# Single substitutions in a nanobody directed at a response regulatory domain

The target was a response regulatory domain-containing protein from Gemmatimonadota, of which the sequence used may represent one domain. The site spanned several strands, the helices and loops flanking them, and the N-terminal tail. The binder was a nanobody (VHH) of 116 residues.

Target sequence: MSTPLAEPSVLLLTADLFFRAKLDGIVRAAGARVVTSLPADLAVVELERPDAPARIGELVDAGVGVLSFGSHVRARALREARARGAVAVPNAEIEQALRRALREAVE

Starting nanobody: QVQLQESGGGLVQAGGSLRLSCAASGNTSAIKYMGWYRQAPGKEREFVAGILYGVTDYADSVKGRFTISRDNAKNTVYLQMNSLKPEDTAVYYCAALLRGDSTTYWGQGTQVTVSS

Backbone model:
């Protein structure tokens, strides 16, 4: 049985302001907190960010779980990240995915 | 530290199904990610499916045919493989990542062979 996290910390690395606002609200509604730097229990990375490949690399190297999302998944950066445990979902699924991840982390 | 043991591999005809299991032991309460990877002879290991805190992801080549699931009570992850093709032939490896640990933990692999 996995030990639940009391208050998950989430690093949000977004590009779109509407995604930023929506995901921030989801984190707070789940009783988790948004952080601006490591350490973090989970990172959410919008793949449209120009720095997304570099940030995903840093996060997986630090042992942070990475949930990425985008309208079109970039193959090379994603293949490298998936080899090391990052997951990726489409834009339409990110809100539901984040809610699920936070529920699983606290349960 | 975790230890991973795969099972469920074997020989199956094209179109058939197999279910792989990966049982974790050790510091299993810290597991945040479990996934399946495969390596065919002469090829690099490639991602098949993964689950991070209940969120699933699949390689395009298996989407719709394979399903990853996790039983947290048993610390076991499964890969249900349907509509198998000869190109799915490979050694399948289970992997896990733990919170706060950058080490990837690997099982020893289980062979899946799909005959035409």
């Amino acid at each position: 049985m996995s030990t639940p996290l009391a208050e998950p910390s989430v690093l949000l690395l977004t590009a779109d302001l509407f995604f930023r606002a929506k995901l921030d609200g989801i984190v707070r509604a789940a009783g988790a907190r948004v952080v601006t730097s490591l350490p973090a229990d989970l990172a959410v990375v919008e793949l449209e960010r120009p720095d997304a490949p570099a940030r995903i690399g840093e996060l997986v190297d630090a042992g942070v779980g990475v949930l990425s999302f985008g309208s079109h998944v970039r193959a090379r950066a994603l293949r490298e990240a998936r080899a090391r445990g990052a997951v990726a979902v489409p834009n339409a699924e990110i809100e539901q995915a984040l809610r699920r991840a936070l529920r699983e982390a606290v349960e | 530290q975790v230890q991973l043991q795969e099972s469920g591999g074997g020989l199956v005809q094209a179109g058939g199904s197999l279910r792989l299991s990966c049982a974790a032991s050790g510091n299993t309460s810290a597991i945040k990610y479990m996934g399946w990877y495969r390596q065919a002879p002469g090829k690099e290991r490639e991602f098949v499916a993964g689950i991070l805190y209940g969120v699933t992801d699949y390689a395009d080549s298996v989407k719709g045919r394979f399903t990853i699931s996790r039983d947290n009570a048993k610390n076991t992850v499964y890969l249900q493989m349907n509509s198998l093709k000869p190109e799915d032939t490979a050694v399948y490896y289970c992997a896990a990542l733990l919170r706060g640990d950058s080490t990837t933990y690997w099982g020893q692999g289980t062979q899946v062979t799909v005959s035409s």

All structures and outcomes described here were computed, and none was measured in a laboratory. Residues are numbered sequentially along each chain, not by an antibody convention. In each round, one nanobody residue was substituted and the variant was compared with the incumbent, the best design up to that point.

## Round 1: aspartate in place of Ser29

Ser29, in CDR1, rested against the target's Ser2 and formed a backbone-to-backbone hydrogen bond with Thr3. With aspartate here, the variant ranked about level with the incumbent and was not adopted. Asp29 lay against Thr3 without the hydrogen bond, suggesting that this link to the tail was dispensable.

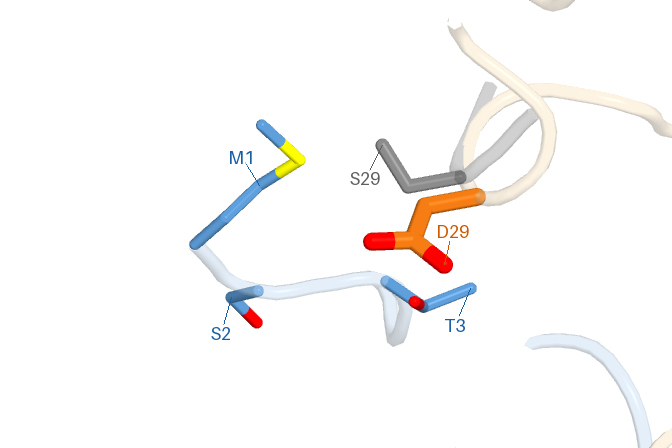
Aspartate in place of Ser29 beside the target's Met1, Ser2 and Thr3, with the old side chain gray, the new one orange and target residues blue. Each close-up shows one of several predicted models, with close polar atoms joined by dashes; the discussion ignores those that don't recur across predictions.

## Round 2: asparagine in place of Tyr33

Tyr33 of CDR1 lay against the target's Gly85 and Val87. Asparagine in its place was predicted to diminish binding, and the incumbent stood. Asn33 hydrogen-bonded to the Gly85 backbone but no longer covered Val87. Elsewhere, the nanobody's Ile31 and Met34 met the target's Met1, and its Tyr53 reached Glu104. These additions apparently could not replace a broad ring lying over glycine and valine.

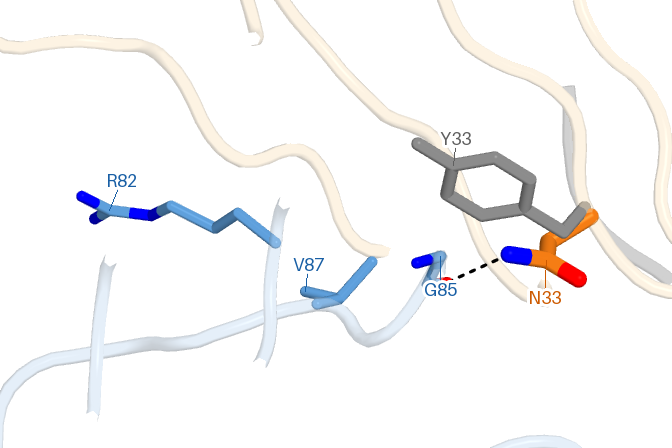
Asparagine in place of Tyr33, with the target's Arg82, Gly85 and Val87.

## Round 3: phenylalanine in place of Leu52

Phenylalanine was substituted for Leu52, a CDR2 residue seated on the target's Gly65, Val66, Leu67 and Val87. The variant ranked lower and was discarded. Phe52 kept those partners and added Leu42, while the nanobody's Tyr53 gained Glu104. The contacts alone did not explain the decline, although a rigid ring may fit this nonpolar patch less comfortably than leucine.

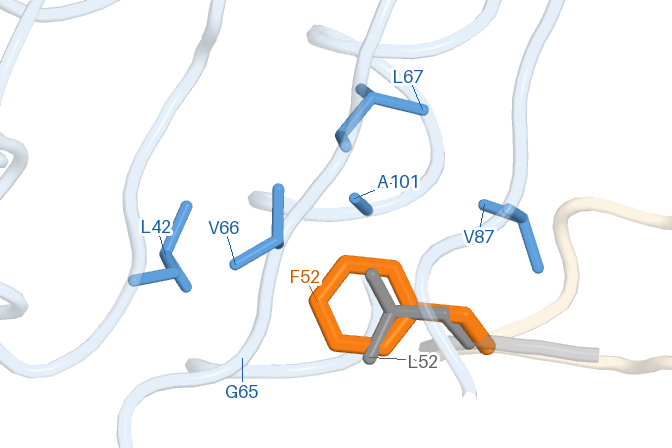
Phenylalanine in place of Leu52, with the target's Leu42, Gly65, Val66, Leu67, Val87 and Ala101.

## Round 4: alanine in place of Asp57

Asp57, in CDR2, formed a salt bridge with the target's Arg82, hydrogen-bonded to the Ala88 backbone and lay against Val87 and Ala88. The alanine variant was predicted to bind far worse and was rejected. Ala57 only grazed these residues. New contacts from the nanobody's Lys32 to Gly63 and Leu97 to Val60 did not compensate. The likely cause was loss of the carboxylate, which both paired with a positive charge and accepted a backbone hydrogen bond.

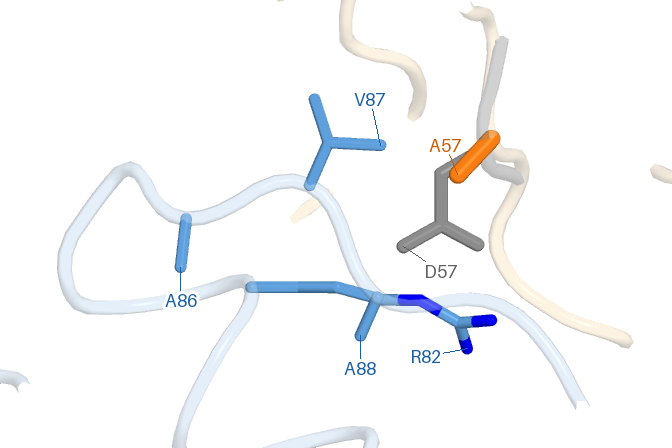
Alanine in place of Asp57, with the target's Arg82, Ala86, Val87 and Ala88.

## Round 5: isoleucine in place of Met34

Met34 of CDR1 had no consistent contact with the target. Isoleucine here left predicted binding essentially unchanged, so the incumbent remained. Ile34 also lacked a stable partner, and exchanging one nonpolar side chain for another probably altered little at the interface.

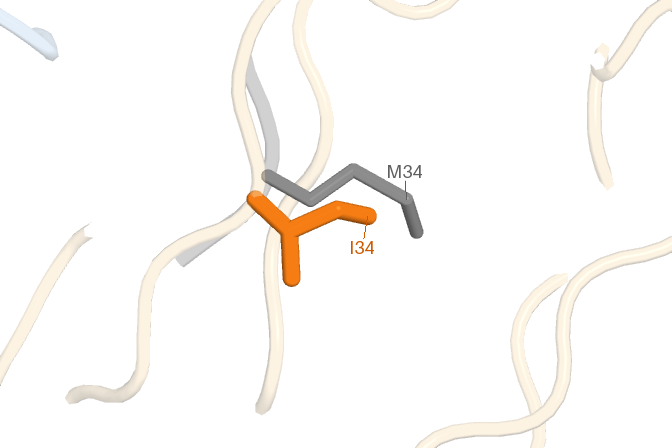
Isoleucine in place of Met34, with no target residue near enough to be drawn.

## Round 6: valine in place of Thr28

Valine replaced Thr28, a CDR1 residue that only brushed the target's Ser2. The two designs ranked about equally, and threonine stayed. Val28, similar in shape but without a hydroxyl, made no lasting contact, implying that the touch on Ser2 mattered little.

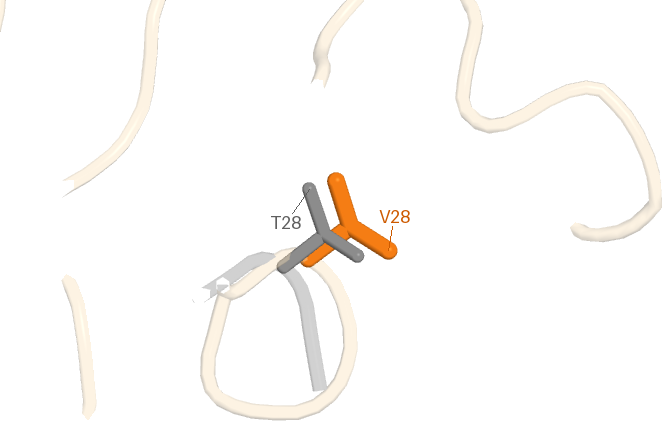
Valine in place of Thr28, with no target residue within drawing range.

## Round 7: asparagine in place of Gly100

In CDR3, Gly100 made only glancing contact with the target's Gly63. Asparagine at this position made no appreciable difference to the ranking and was not retained. Asn100 touched Gly63 just as lightly, and the nanobody's Tyr53 gained Glu104. The loop seemed to have room for a side chain but offered it no useful partner.

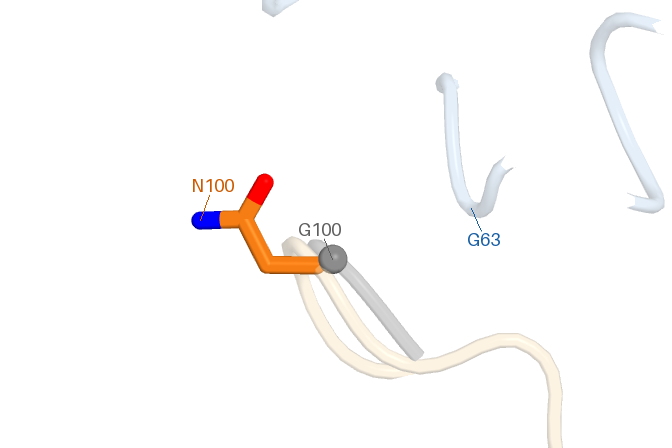
Asparagine in place of Gly100, with the target's Gly63.

## Round 8: serine in place of Tyr33

Serine was tried in place of Tyr33, whose ring covered the target's Gly85 and Val87. The variant was predicted to bind worse, and tyrosine was kept. Ser33 scarcely reached Gly85 and lost Val87. Together with the asparagine result, this suggested that a small polar residue leaves too much of this surface uncovered.

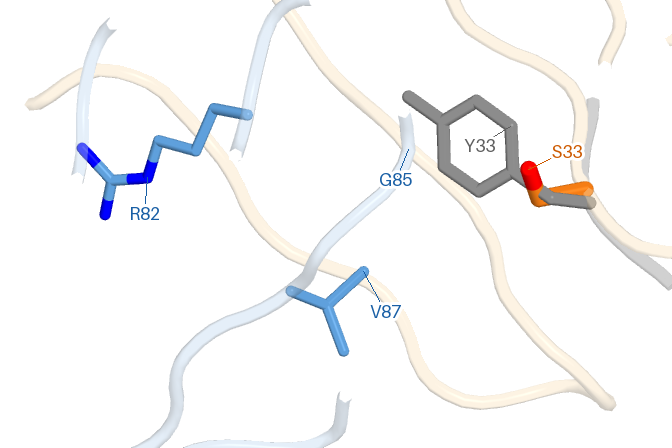
Serine in place of Tyr33, with the target's Arg82, Gly85 and Val87.

## Round 9: leucine in place of Val55

Val55 of CDR2 sat against Ala97, Arg100 and Ala101 on the target's C-terminal helix. With leucine there, the design ranked lower and was set aside. Leu55 kept Ala97 but traded the other partners for Leu67 and Val87. The nanobody's Tyr53 lost Ala101 and its Asp57 no longer lay against Ala88, while Tyr53 gained a hydrogen bond to the Asp41 backbone, Lys32 settled on Gly63 and Leu97 met Val60. The longer side chain may have shifted the seating of CDR2.

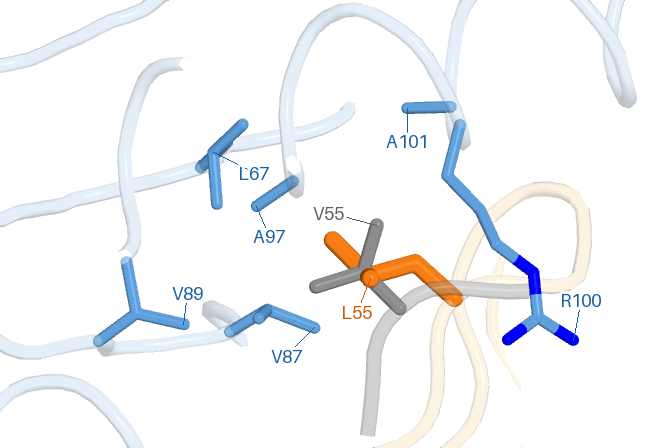
Leucine in place of Val55, with the target's Leu67, Val87, Val89, Ala97, Arg100 and Ala101.

## Round 10: methionine in place of Val55

Methionine was next substituted for Val55, which faced the target's Ala97, Arg100 and Ala101. This was predicted to diminish binding sharply, and the incumbent held. Met55 retained those partners, and the nanobody's Met34 and Arg70 reached Met1, but Asp57 again lost its close fit against Ala88. Extra length may have disturbed that neighbor, though the contacts did not account for the size of the drop.

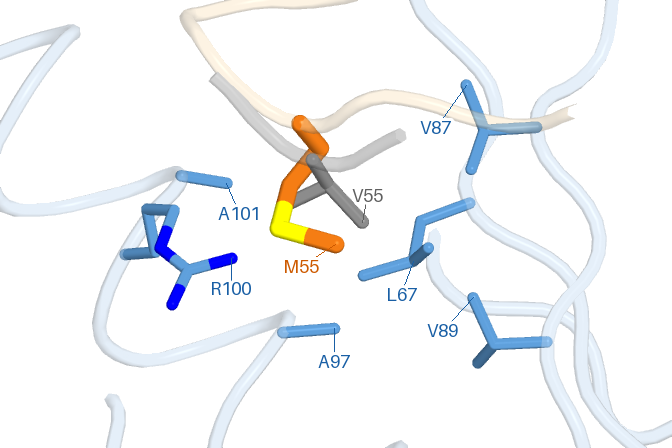
Methionine in place of Val55, with the target's Leu67, Val87, Val89, Ala97, Arg100 and Ala101.

## Round 11: phenylalanine in place of Tyr58

Tyr58, in CDR2, lightly touched the target's Arg82. The phenylalanine variant was predicted to bind about as well as the incumbent and did not displace it. Phe58 hydrogen-bonded to Arg82 through its own backbone, an interaction that needs no particular side chain. The tyrosine hydroxyl thus appeared unimportant.

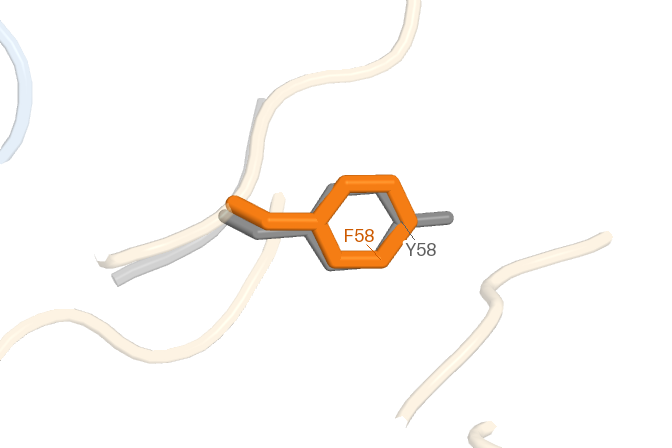
Phenylalanine in place of Tyr58, with no target residue close enough to appear.

## Round 12: alanine in place of Ser29

Alanine replaced Ser29, which touched the target's Ser2 and shared a backbone hydrogen bond with Thr3. The ranking hardly moved, and serine remained. Ala29 merely skimmed Met1, Ser2 and Thr3. As with aspartate, a looser hold on the presumably flexible tail seemed to cost little.

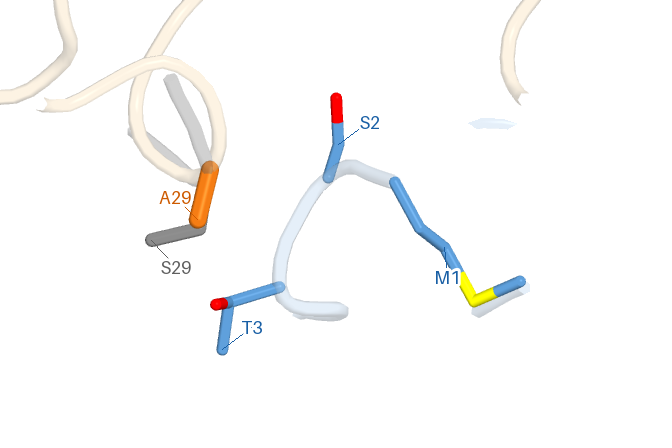
Alanine in place of Ser29, with the target's Met1, Ser2 and Thr3.

## Round 13: serine in place of Val55

Serine was substituted for Val55, the residue lodged against the target's Ala97, Arg100 and Ala101. Predicted to bind worse, the variant was dropped. Ser55 still touched Ala97 and hydrogen-bonded to the backbones of Ala97 and Ala101, but lost Arg100. The nanobody's Ser29, Ile31 and Met34 picked up contacts with Met1. Since longer nonpolar residues and a smaller polar one all ranked lower, the position probably suited valine's combination of compactness and hydrophobicity.

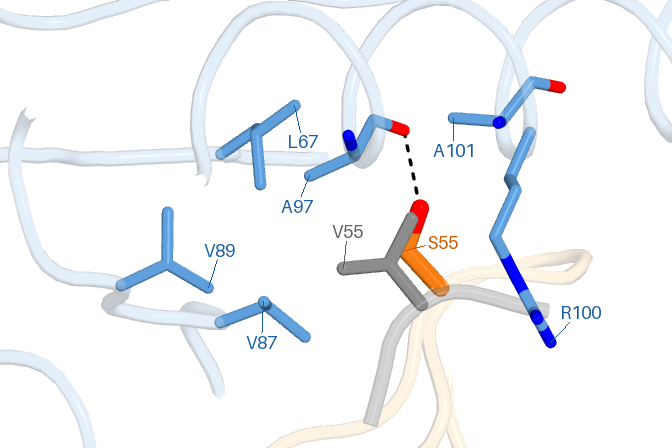
Serine in place of Val55, with the target's Leu67, Val87, Val89, Ala97, Arg100 and Ala101.

## Round 14: serine in place of Asp101

Asp101 of CDR3 just grazed the target's Gly63. Serine in its place was predicted to boost binding, and the variant became the incumbent. Ser101 made only faint contact with Val60 and Gly63, too little to explain the gain. Removing a negative charge from the vicinity of the target's Asp61 may have helped.

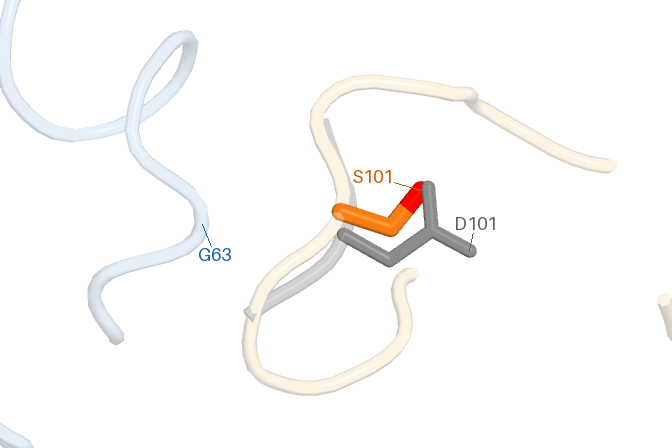
Serine in place of Asp101, with the target's Gly63.

## Round 15: alanine in place of Leu97

In the design now carrying Ser101, alanine replaced Leu97, a CDR3 residue resting on the target's Gly85. The variant ranked roughly level and was not taken forward. Ala97 had no persistent contact with the target, so leucine apparently contributed much less at Gly85 than the nanobody's Tyr33 did.

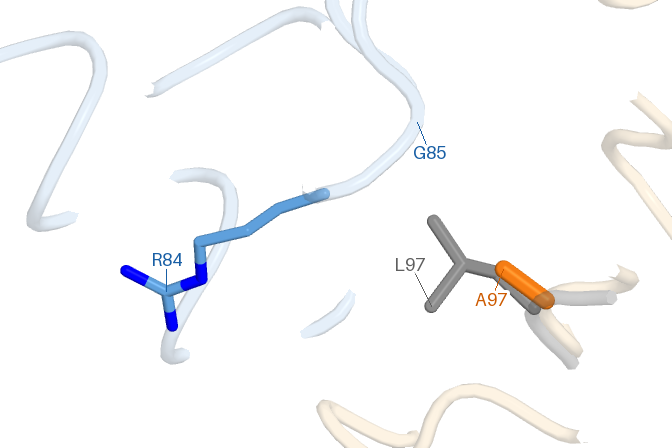
Alanine in place of Leu97, with the target's Arg84 and Gly85.

## Round 16: asparagine in place of Lys32

Lys32, in CDR1, hydrogen-bonded to the backbone of the target's Gly63 and lay along Val64 and Gly65. The asparagine variant ranked higher and took over as incumbent, with Ser101 retained. Asn32 touched that stretch only lightly. However, the nanobody's Ile31 and Met34 now met Met1, and its framework residue Arg70 formed a salt bridge with Glu104. A shorter, neutral side chain may have let the nanobody settle differently, although the same Met1 contacts had also appeared in lower-ranked variants.

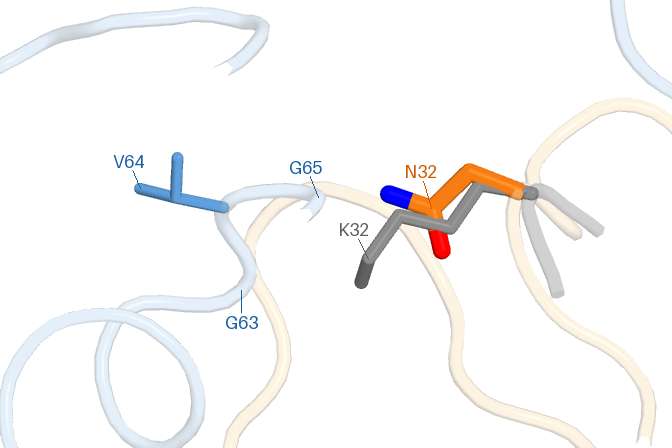
Asparagine in place of Lys32, with the target's Gly63, Val64 and Gly65.

## Round 17: glycine in place of Thr103

Thr103 of CDR3 had no regular partner on the target. Glycine here left predicted binding much the same, and the incumbent was kept. Gly103 formed a backbone-to-backbone hydrogen bond with the target's Asp61, while neighboring Ser102 lost its contact with that residue. The nanobody's Asn32 also hydrogen-bonded to the Gly63 backbone, Tyr53 touched Leu42 and Leu97 touched Val60. Any gains may have been offset by a more flexible loop.

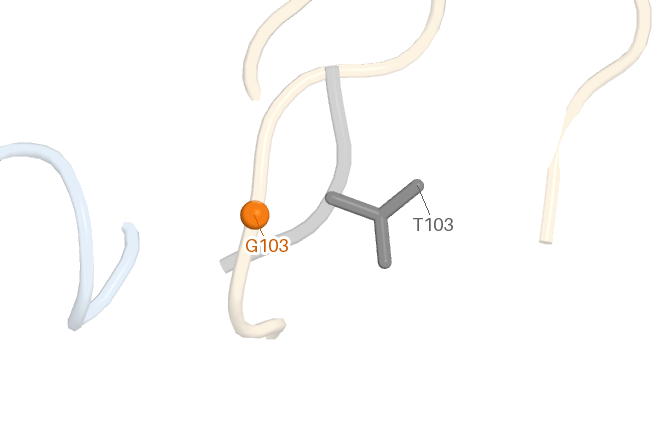
Glycine in place of Thr103, with no target residue near enough to be shown.

## Round 18: glycine in place of Ala30

Glycine was substituted for Ala30, a CDR1 residue that brushed the target's Met1. The variant ranked about the same and was not adopted. Gly30 had no steady partner. The nanobody's Arg99 gained a hydrogen bond to the Thr3 backbone, whereas hydrogen bonds from Ser29 to Thr3 and Asn72 to Met1 disappeared, as did the salt bridge from Arg70 to Glu104. That bridge was therefore probably not the sole source of the earlier gain.

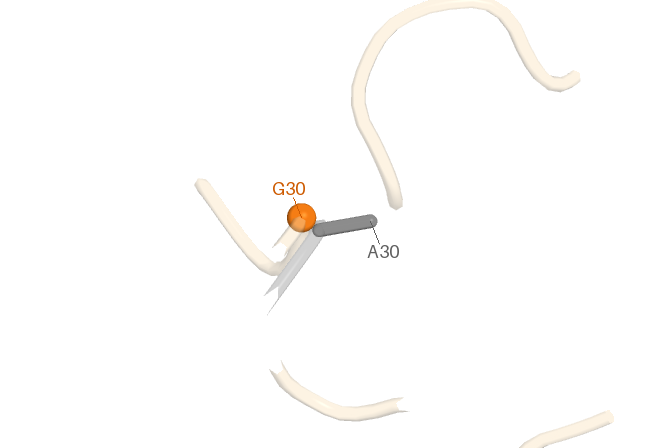
Glycine in place of Ala30, with no target residue close enough to be drawn.

## The resulting design

The best design carried asparagine in place of Lys32 and serine in place of Asp101. It ranked higher than the starting nanobody, and its interface was predicted with confidence.

Final nanobody: QVQLQESGGGLVQAGGSLRLSCAASGNTSAINYMGWYRQAPGKEREFVAGILYGVTDYADSVKGRFTISRDNAKNTVYLQMNSLKPEDTAVYYCAALLRGSSTTYWGQGTQVTVSS

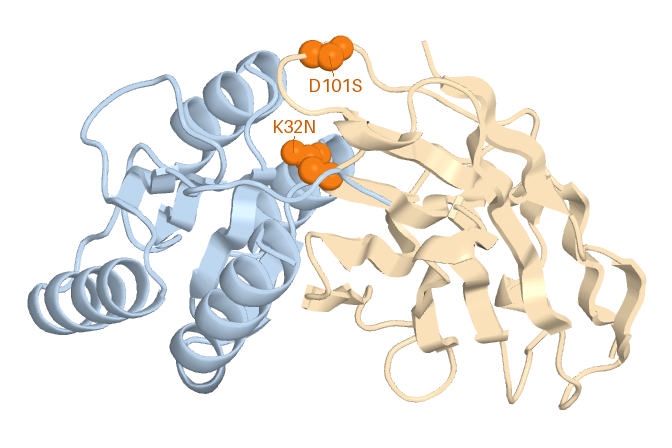
The final complex, with the target pale blue, the nanobody pale orange and the side chains that differ from the start as orange spheres.

## What the predictions favored against this target

The interface was carried chiefly by CDR2 and Tyr33. The predictions favored aspartate at nanobody position 57, pairing with the target's Arg82 and the Ala88 backbone, and a compact, nonpolar valine at 55, against Ala97, Arg100 and Ala101. They preferred leucine to phenylalanine at 52, over Gly65 to Leu67 and Val87, and tyrosine's broad ring at 33, over Gly85 and Val87. The nanobody's Tyr37, Phe47, Tyr53 and Gly54 also made contacts, but were never varied.

Both predicted gains came near the target's Gly63, where small, neutral, polar residues replaced charged ones at positions 32 and 101. Positions 28, 29, 30, 34, 58, 97, 100 and 103 tolerated the substitutions tried without benefiting from them.

The predictions argued most strongly against removing the carboxylate at 57 or placing methionine at 55. They also disfavored leucine or serine at 55, an aromatic ring at 52 and small polar residues at 33. Extra contacts elsewhere, particularly with the target's N-terminal tail, did not make up for a poorer fit at these central positions.